# Recognizing a strand edge and a loop on a DUF3037 protein

An exposed strand offers a partner backbone hydrogen bonds, but water offers them too, so a binder must also complement the side chains nearby. This site, on a DUF3037 domain-containing protein from Burkholderiaceae, posed that problem on a chemically mixed surface. Strands bearing glycines and tyrosines were flanked by helical arginines and by a long loop carrying a phenylalanine and several prolines.

Target sequence: MTVITHEKKTKFTACPPPEGRNPYSYSILRYVHDISTGEFVNVGIVIYSSKANYFEYNLRRSLGTISEIFPEIRVIAFKSLLRTVGRRLESIKSNFGSSLEPKGRSQSLEELLVETLPKDDSALIWANHGTGVSVNLDAVLSRLFDRYVAKYDRPKQRHGRTDEDVARNIKKNLEERHLLKFFEEKTIQGRSDDVKFDLAWKNGVWHCIEPLSFDLNAAENIRDKAHKCAGSIVGISDSPDKFKVYLVLAKPNRPELADAFERAMGILGNVSSTEIYAEDDQEALLDKLTQDISTHNQLRS

Starting minibinder, 72 residues: MKVRLMGKIFELDEPKNLMDFMYILYGAATETLNLEVLELDDEGDYYRAFLMDSSGDEFSEIVEVLGEDDDN

Structure prediction before any mutation:
């Protein structure tokens, strides 16, 4: 079979999603604690679809764990502010229940939100402008609230293993084999980026151990962390130092995140200067390092 | 307009707005990556696409708008 093609450079054009999906816009209500430093927390979501005649919102009713992050916030003033915004959003929503407006609206979400925030020096802003399509806009509202707002409520009750926890375990295992003394800090510098490794050993090539915990709360966070790590290693690939990175990964504790973890390993496995090891099954890495260091020390005798 | 998504570079028509950008990325992700675009978020400093694979797993990726750098 022979295929003859005359390939033209083409640009991708708009491709509307399948019929039956409603486009929507969303925005995030953000509480800006310190405008000069940009410190903020997300406290609500609004979603709007002109085609579906749909407007819904979800706001926090209280600070919850946010008060531990920002202890100087006045609880009563914060709740009063959110009640005011909530009443204004409810007023907008009530216009969407009218039987006299069955057709799509011309207003943008930004236009609908113009008068929703108090005009005095309130700490609230509408941030991010997102868009999507869905058959189930209530499910989207719930997903967006969990994504941007509710995640603050989980870190204190459910702290997974950290990168520092993984690093501590690796150092303990290296010390039990009397290998830790051969490792040092090394910064690998590329043209546009650098990465510091706390545990590196050299025998002509830098062997860098990088602890990474994927014991995180959401699939999005797992994939973002993997992408950032992969990008960092690619970013130093033009370094004059020859190097190899040994990624030691902690798995997420939540079974529902196992597929996200597998995808993260796939992202990291595509990086040419890396090897991947599980934290709970790192014996192969330790054996390799034992052999390599022993062989190197004998040859330098 | 050139963007990088999941390490691949795409040439796109200039989008008119965020929804148009989302629809253009939808086509590119479907054809090249076998992924569905769920949302496109303008985070101010960068764009983020929320994606779903054929197994129904959801994740996100940064959409990097590339300048006139042709050294790559």
């Amino acid at each position: 079979m022979t295929v003859i093609t005359h390939e033209k450079k083409t640009k991708f054009t708009a491709c509307p999603p399948p019929e039956g999906r409603n486009p929507y816009s969303y925005s995030i209500l953000r509480y800006v604690h310190d405008i000069s430093t940009g410190e903020f927390v997300n406290v609500g979501i609004v979603i709007y679809s002109s085609k579906a005649n749909y407007f819904e919102y979800n706001l926090r009713r209280s600070l919850g764990t946010i008060s531990e992050i920002f202890p100087e916030i006045r609880v009563i003033a914060f709740k009063s502010l959110l009640r005011t915004v909530g009443r204004r959003l409810e007023s907008i929503k009530s216009n969407f229940g009218s039987s006299l407006e069955p057709k799509g609206r011309s207003q943008s979400l930004e236009e609908l939100l113009v008068e929703t925030l108090p005009k005095d020096d309130s700490a609230l802003i509408w941030a991010n402008h997102g868009t999507g399509v869905s058959v189930n806009l209530d499910a989207v509202l719930s997903r967006l609230f969990d994504r941007y707002v509710a995640k603050y409520d989980r870190p204190k009750q459910r702290h997974g293993r950290t990168d520092e926890d993984v690093a501590r375990n690796i150092k303990k295992n290296l010390e039990e084999r009397h290998l830790l003394k051969f490792f040092e800090e090394k910064t690998i510098q590329g043209r546009s980026d650098d990465v510091k490794f706390d545990l590196a050993w050299k025998n002509g090539v830098w062997h860098c151990i990088e602890p990474l915990s994927f014991d995180l709360n959401a699939a999005e966070n797992i994939r973002d962390k993997a992408h950032k790590c992969a990008g960092s290693i690619v970013g130093i690939s033009d370094s004059p130092d020859k190097f190899k990175v040994y990624l030691v990964l902690a798995k997420p504790n939540r079974p529902e995140l196992a597929d996200a973890f597998e995808r993260a390993m796939g992202i990291l496995g595509n990086v040419s200067s890396t090897e991947i090891y599980a934290e709970d099954d790192q014996e192969a890495l330790l054996d390799k390092l034992t052999q390599d260091i022993s062989t190197h020390n004998q040859l330098r005798s | 307009m050139k963007v990088r998504l999941m390490g691949k570079i795409f040439e796109l028509d200039e989008p008119k707005n965020l929804m148009d950008f989302m629809y253009i990325l939808y086509g590119a992700a479907t054809e090249t990556l076998n992924l569905e675009v769920l949302e496109l978020d303008d985070e101010g400093d960068y764009y983020r696409a929320f994606l779903m694979d054929s197994s129904g797993d959801e994740f996100s990726e940064i959409v990097e708008v590339l300048g006139e750098d042709d050294d790559n």

All structures and outcomes were computed rather than measured, with each effect obtained by comparing predicted interfaces. Each trial was built on and judged against the best design up to that point, called the reference.

## 1. D13E, D20H, G27A and D42N

The predicted verdict on the variant combining D13E, D20H, G27A and D42N was an improved binder. In a binder loop, E13 kept the aspartate's backbone hydrogen bond with target F12 and its packing on T13, and added a hydrogen bond to the backbone of target A14. In the first helix, G27 had only grazed target F12 and C15, whereas the methyl group of A27 rested against C15.

Binder H20, like D20, scarcely reached target A14, and N42 preserved the backbone pairing with target H129. The added contacts may have helped, but this trial could not apportion the credit. All four mutations entered the new reference.

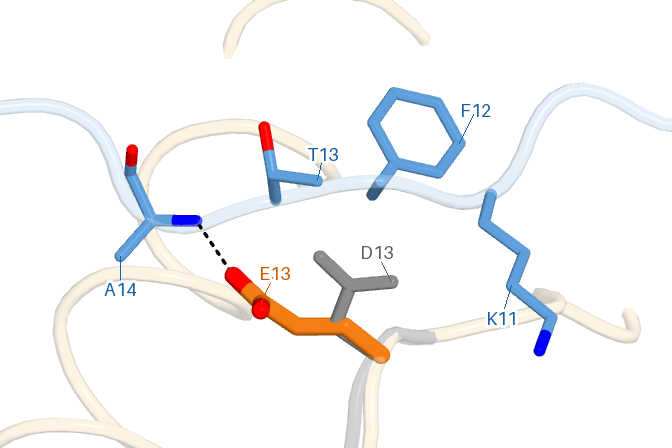
D13E beside target K11, F12, T13 and A14, with the old side chain in gray, the new one in orange and target residues in blue. Here and below, any dashes link polar atoms that lie close in one sampled model; the text goes by what most predictions agree on, which may be fewer bonds.

## 2. E58R

As far as predicted binding went, E58R was neutral. Binder E58, on the fifth strand, lay at the fringe of target R143, and arginine brought a like charge close to it. Such a reversal can be costly, but this peripheral position probably left room for water to screen the charges. The reference kept E58.

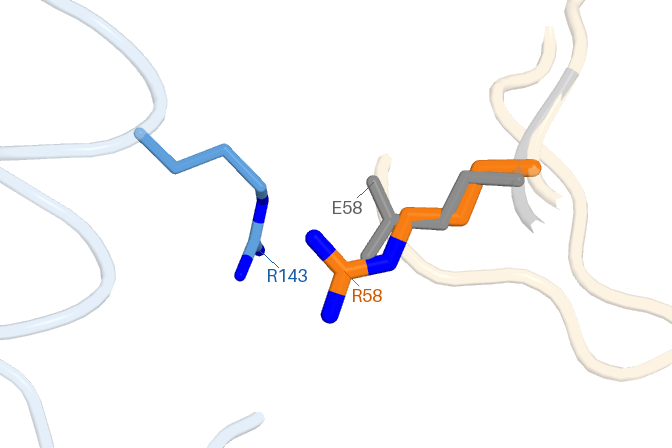
E58R shown with target R143.

## 3. E36V

Adopting E36V led to a large predicted loss of binding. Binder E36, on the third strand, had formed a salt bridge with R21 in the target loop. Valine has neither the charge nor the reach to replace it. The variant could not be placed confidently on the target, so the lost ion pair was a likely explanation only. E36 stayed.

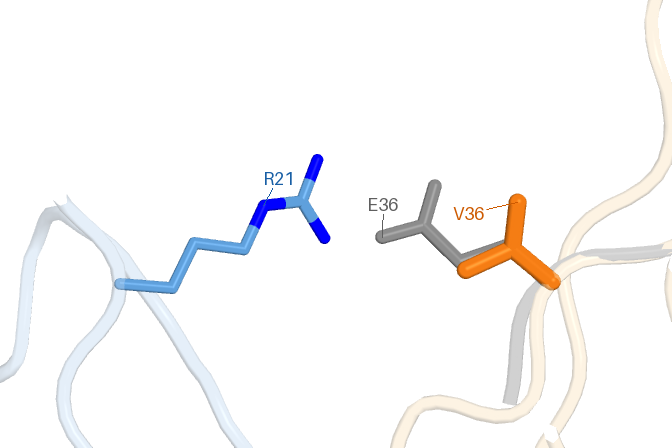
E36V shown with target R21.

## 4. A27G

The A27G variant was computed to be an equivalent binder. Restoring glycine to the first helix exchanged packing on target C15 for glancing contact with F12 and C15. The methyl group therefore seemed to contribute little, suggesting that the gain in trial 1 came mainly from among the other mutations. The reference retained A27.

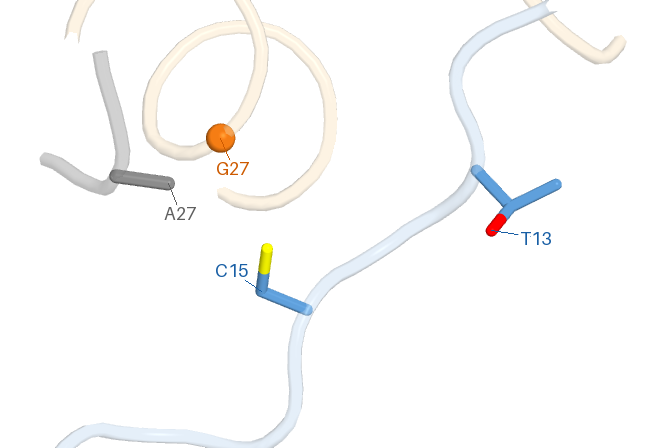
A27G with target T13 and C15.

## 5. M22E

For modelled binding, M22E was severely detrimental. Binder M22 had extended from the first helix to lie against T131 and G132 of the target strand, and the variant had no reliable bound arrangement. Glycine leaves a strand's surface open to a flexible, nonpolar side chain. A carboxylate there would presumably have to shed water with little compensation. M22 was kept.

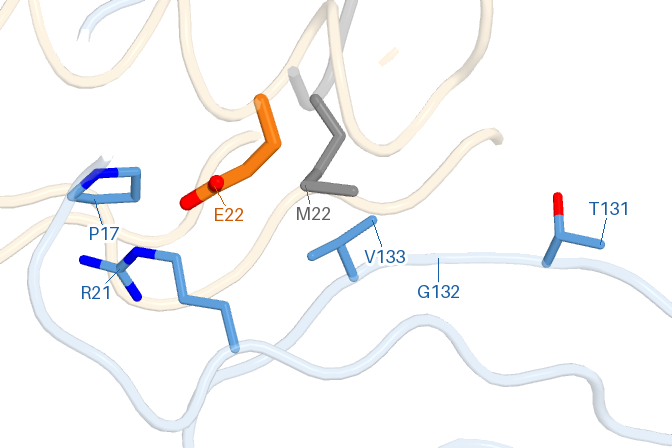
M22E among target P17, R21, T131, G132 and V133.

## 6. E39D

With E39D, the expected result was a steep loss of binding. Binder E39, on the third strand, had formed salt bridges with target R143 and R147, hydrogen-bonded to Y24, and lain against Y24, Y26 and L144. No dependable complex emerged with aspartate. Because the charge was unchanged and the chain was a methylene shorter, reach appeared to matter, although aspartate's poorer fit to strands may have contributed. The mutation was discarded.

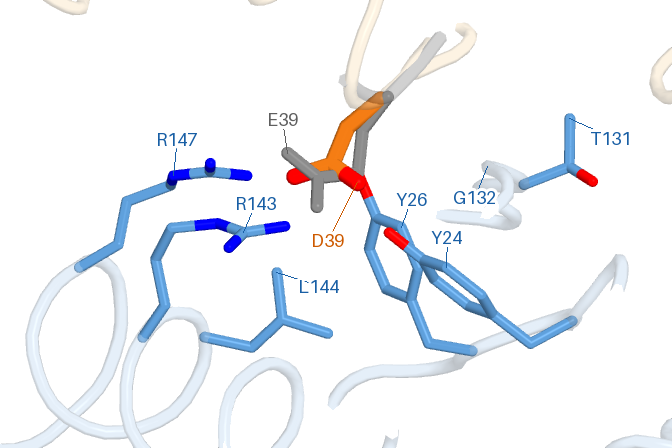
E39D with target Y24, Y26, R143, L144 and R147.

## 7. L12D

The prediction for L12D was a greatly impaired binder. L12, on the second strand, belonged to a group of binder residues around target F12 that included F10, I24 and A28. The variant's position on the target was uncertain, but a charge in this largely nonpolar cluster would plausibly disrupt the seat of the aromatic ring. Leucine remained.

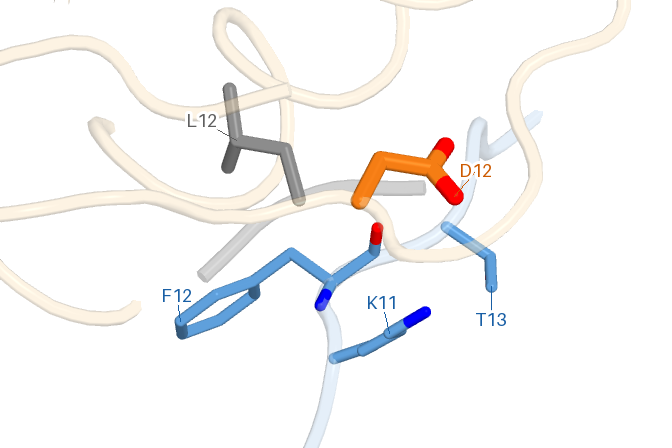
L12D beside target K11, F12 and T13.

## 8. D41Y

In terms of predicted binding, D41Y was beneficial. On the binder's third strand, D41 had hydrogen-bonded to target Y26, N128 and Y148. Tyrosine gave up those bonds, kept the packing on target Y26 and N128, and extended it to I28 and H129.

The rest of the interface adjusted. Binder L38 gained a backbone hydrogen bond with target V133, and binder Y23 settled against target C15 and P18. Meanwhile binder A27 lost its packing on C15, and binder E39 lost its hydrogen bond and packing with target Y24. The gain may have reflected this reseating, or relief from holding a carboxylate partly out of water, and did not necessarily depend on the ring. Y41 was carried forward.

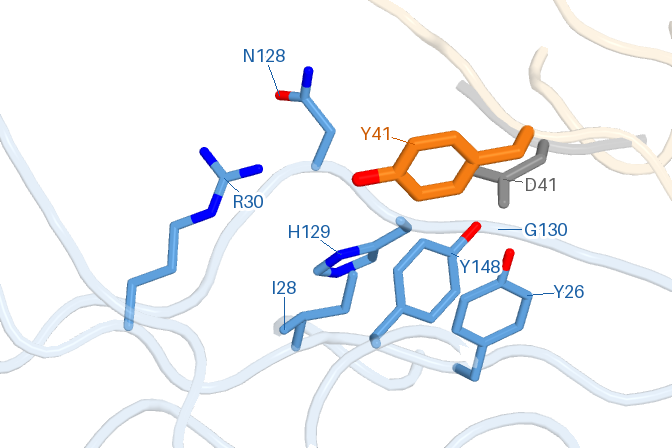
D41Y with target Y26, I28, N128, H129 and Y148.

## 9. M22S, Y23F, Y26S and E31R

Taking on M22S, Y23F, Y26S and E31R together brought a large loss of predicted binding. All lay in the binder's first helix. M22 had covered target T131 and G132, while Y23 had spread over target A14, C15, P17, P18 and V133 and made a backbone hydrogen bond with C15. Binder Y26 had leaned on target C15 and P18, and binder E31 on target F12.

The serines removed much of the helix's packing surface, but with simultaneous changes and no trustworthy model of the complex, the trial could not single out a cause. None of the mutations was kept.

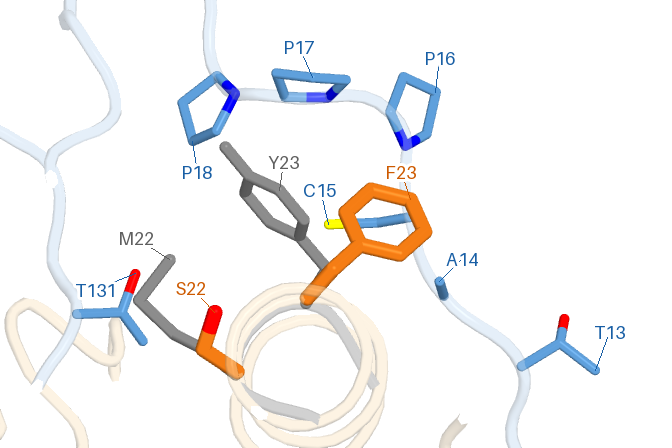
Y23F and M22S with target A14, C15, P17, P18 and T131.

## 10. E31D

The computed verdict on E31D was an equivalent binder. Both glutamate and aspartate at this helical position rested against target F12. The shortening that had been so costly at binder position 39 was tolerated here, perhaps because no salt bridge to the target depended on it. The reference kept E31.

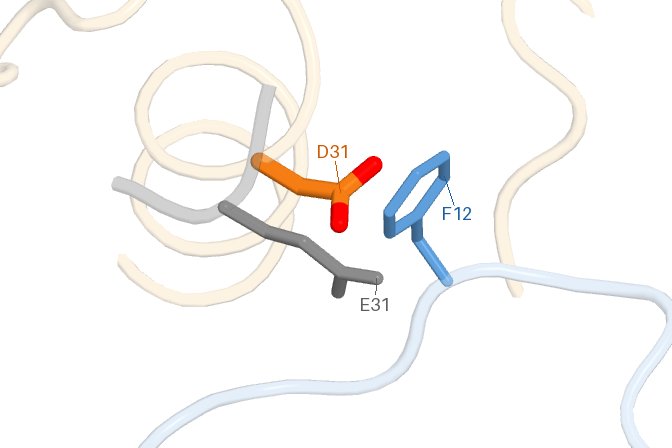
E31D beside target F12.

## 11. M22H

Where predicted binding was concerned, M22H was strongly detrimental. Histidine maintained the methionine's contact with target T131 and G132 and even added a hydrogen bond to T131. Nearby, however, binder Y23 lost its packing on target P18 and V133, and binder Y26 traded target C15 for P17. The rigid, polar ring apparently unsettled the helix's fit by more than a hydrogen bond could repay. M22 stayed.

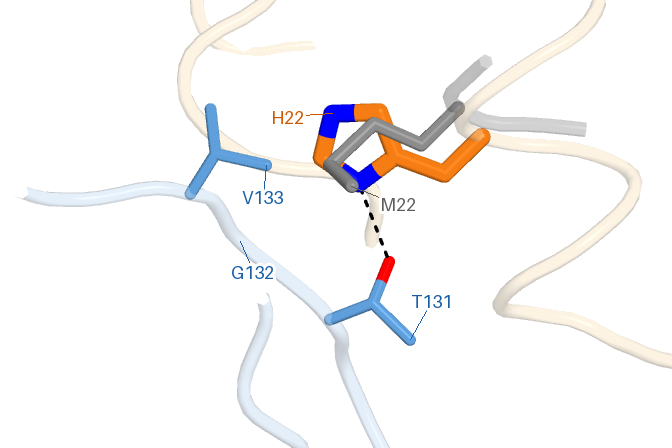
M22H with target T131, G132 and V133.

## 12. M22S

When the binder took on M22S alone, modelled binding fell sharply. Serine lost the packing on target T131 and G132 and only brushed V133, and the binder shifted. Its E39 met target V140, and its Y41 met L144 and hydrogen-bonded to R147. In exchange, its Y23 left target C15 and P18, and its Y26 left C15.

This mutation could by itself have accounted for a loss like that in trial 9. Together, glutamate, histidine and serine suggested that the position needed nonpolar bulk. The reference was unchanged.

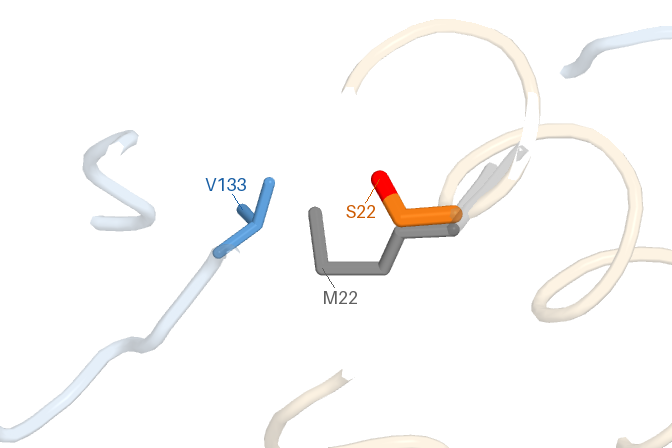
M22S shown with target V133.

## 13. L18Y

The L18Y variant was predicted to be a badly impaired binder. In the first helix, L18 had fitted against target G130 and T131. Tyrosine contacted H129 and T131 instead, and binder Y23 lost its packing on target P18. The larger ring may have been unable to sit over the glycine, although these modest changes did not fully explain so large a loss. L18 was retained.

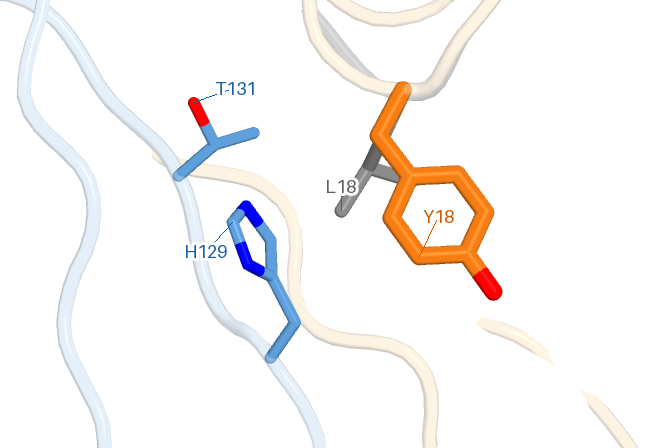
L18Y beside target H129 and T131.

## 14. L40D

For computed binding, L40D was highly detrimental. Binder L40, on the third strand, had paired with target T131 through a backbone hydrogen bond, and the variant gave no convincing complex. That contact alone did not explain the result, since aspartate has the same backbone groups. Aspartate is a poor strand former, however, and may have destabilized the structure that presented them. L40 remained.

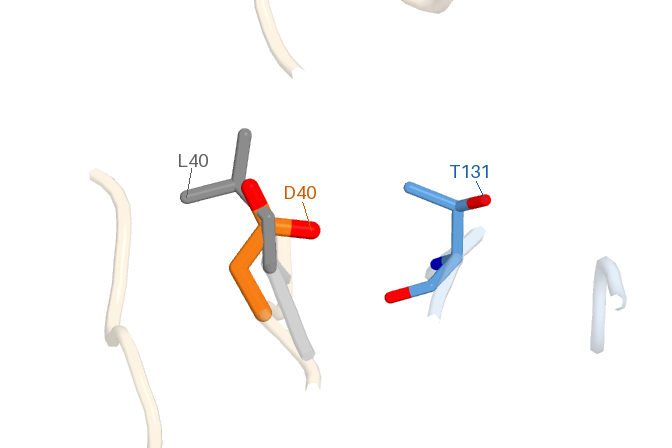
L40D shown with target T131.

## 15. Y41S

Introducing Y41S resulted in an improvement in predicted binding. The binder's tyrosine had lain against target Y26, I28, N128 and H129, whereas serine only skimmed target Y26, H129, G130 and Y148. The contacts did not explain the gain. One reading consistent with aspartate, tyrosine and serine was that a small, neutral residue let the strands pair without having to accommodate either charge or bulk. S41 entered the reference.

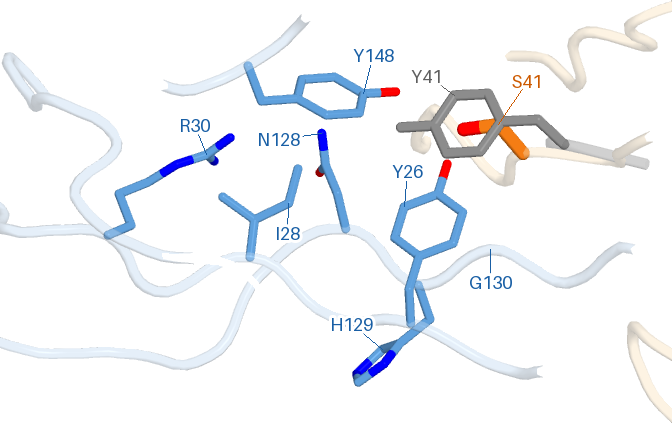
Y41S with target Y26, I28, N128, H129, G130 and Y148.

## The final design

The best design came from trial 15. It differed from the start by D13E, D20H, G27A, D41S and D42N, had a confidently modelled interface, and was predicted to bind far better.

Final sequence: MKVRLMGKIFELEEPKNLMHFMYILYAAATETLNLEVLELSNEGDYYRAFLMDSSGDEFSEIVEVLGEDDDN

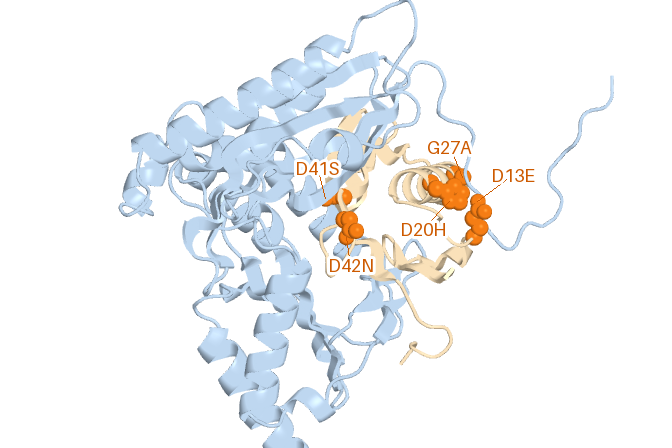
The whole final complex, with the target in pale blue, the binder in pale orange and side chains that differ from the start as orange spheres.

## What the target asked of a binder

The predictions favored backbone pairing supported by well-fitted side chains. Binder L38, L40 and N42 paired with target V133, T131 and H129, while binder L18 and M22 covered target G130 to G132. Leucine was strongly preferred to tyrosine at position 18, and methionine to every polar replacement tried at 22. Along the target loop, binder E11 and E13 bonded to the backbone, a nonpolar cluster including binder L12 held target F12, and binder Y23 and Y26 lay against the proline-rich stretch, although neither tyrosine was tested alone.

The predictions also favored glutamate at binder position 36, facing target R21, and at 39, with enough length to reach target R143 and R147. Small, neutral serine did best of the residues tried at binder position 41, while positions 27, 31 and 58 tolerated the single changes made. The changes to avoid were removing or shortening the salt-bridging glutamates, placing acids at binder positions 12, 22 or 40, and trading the helix's nonpolar fit for a hydrogen bond.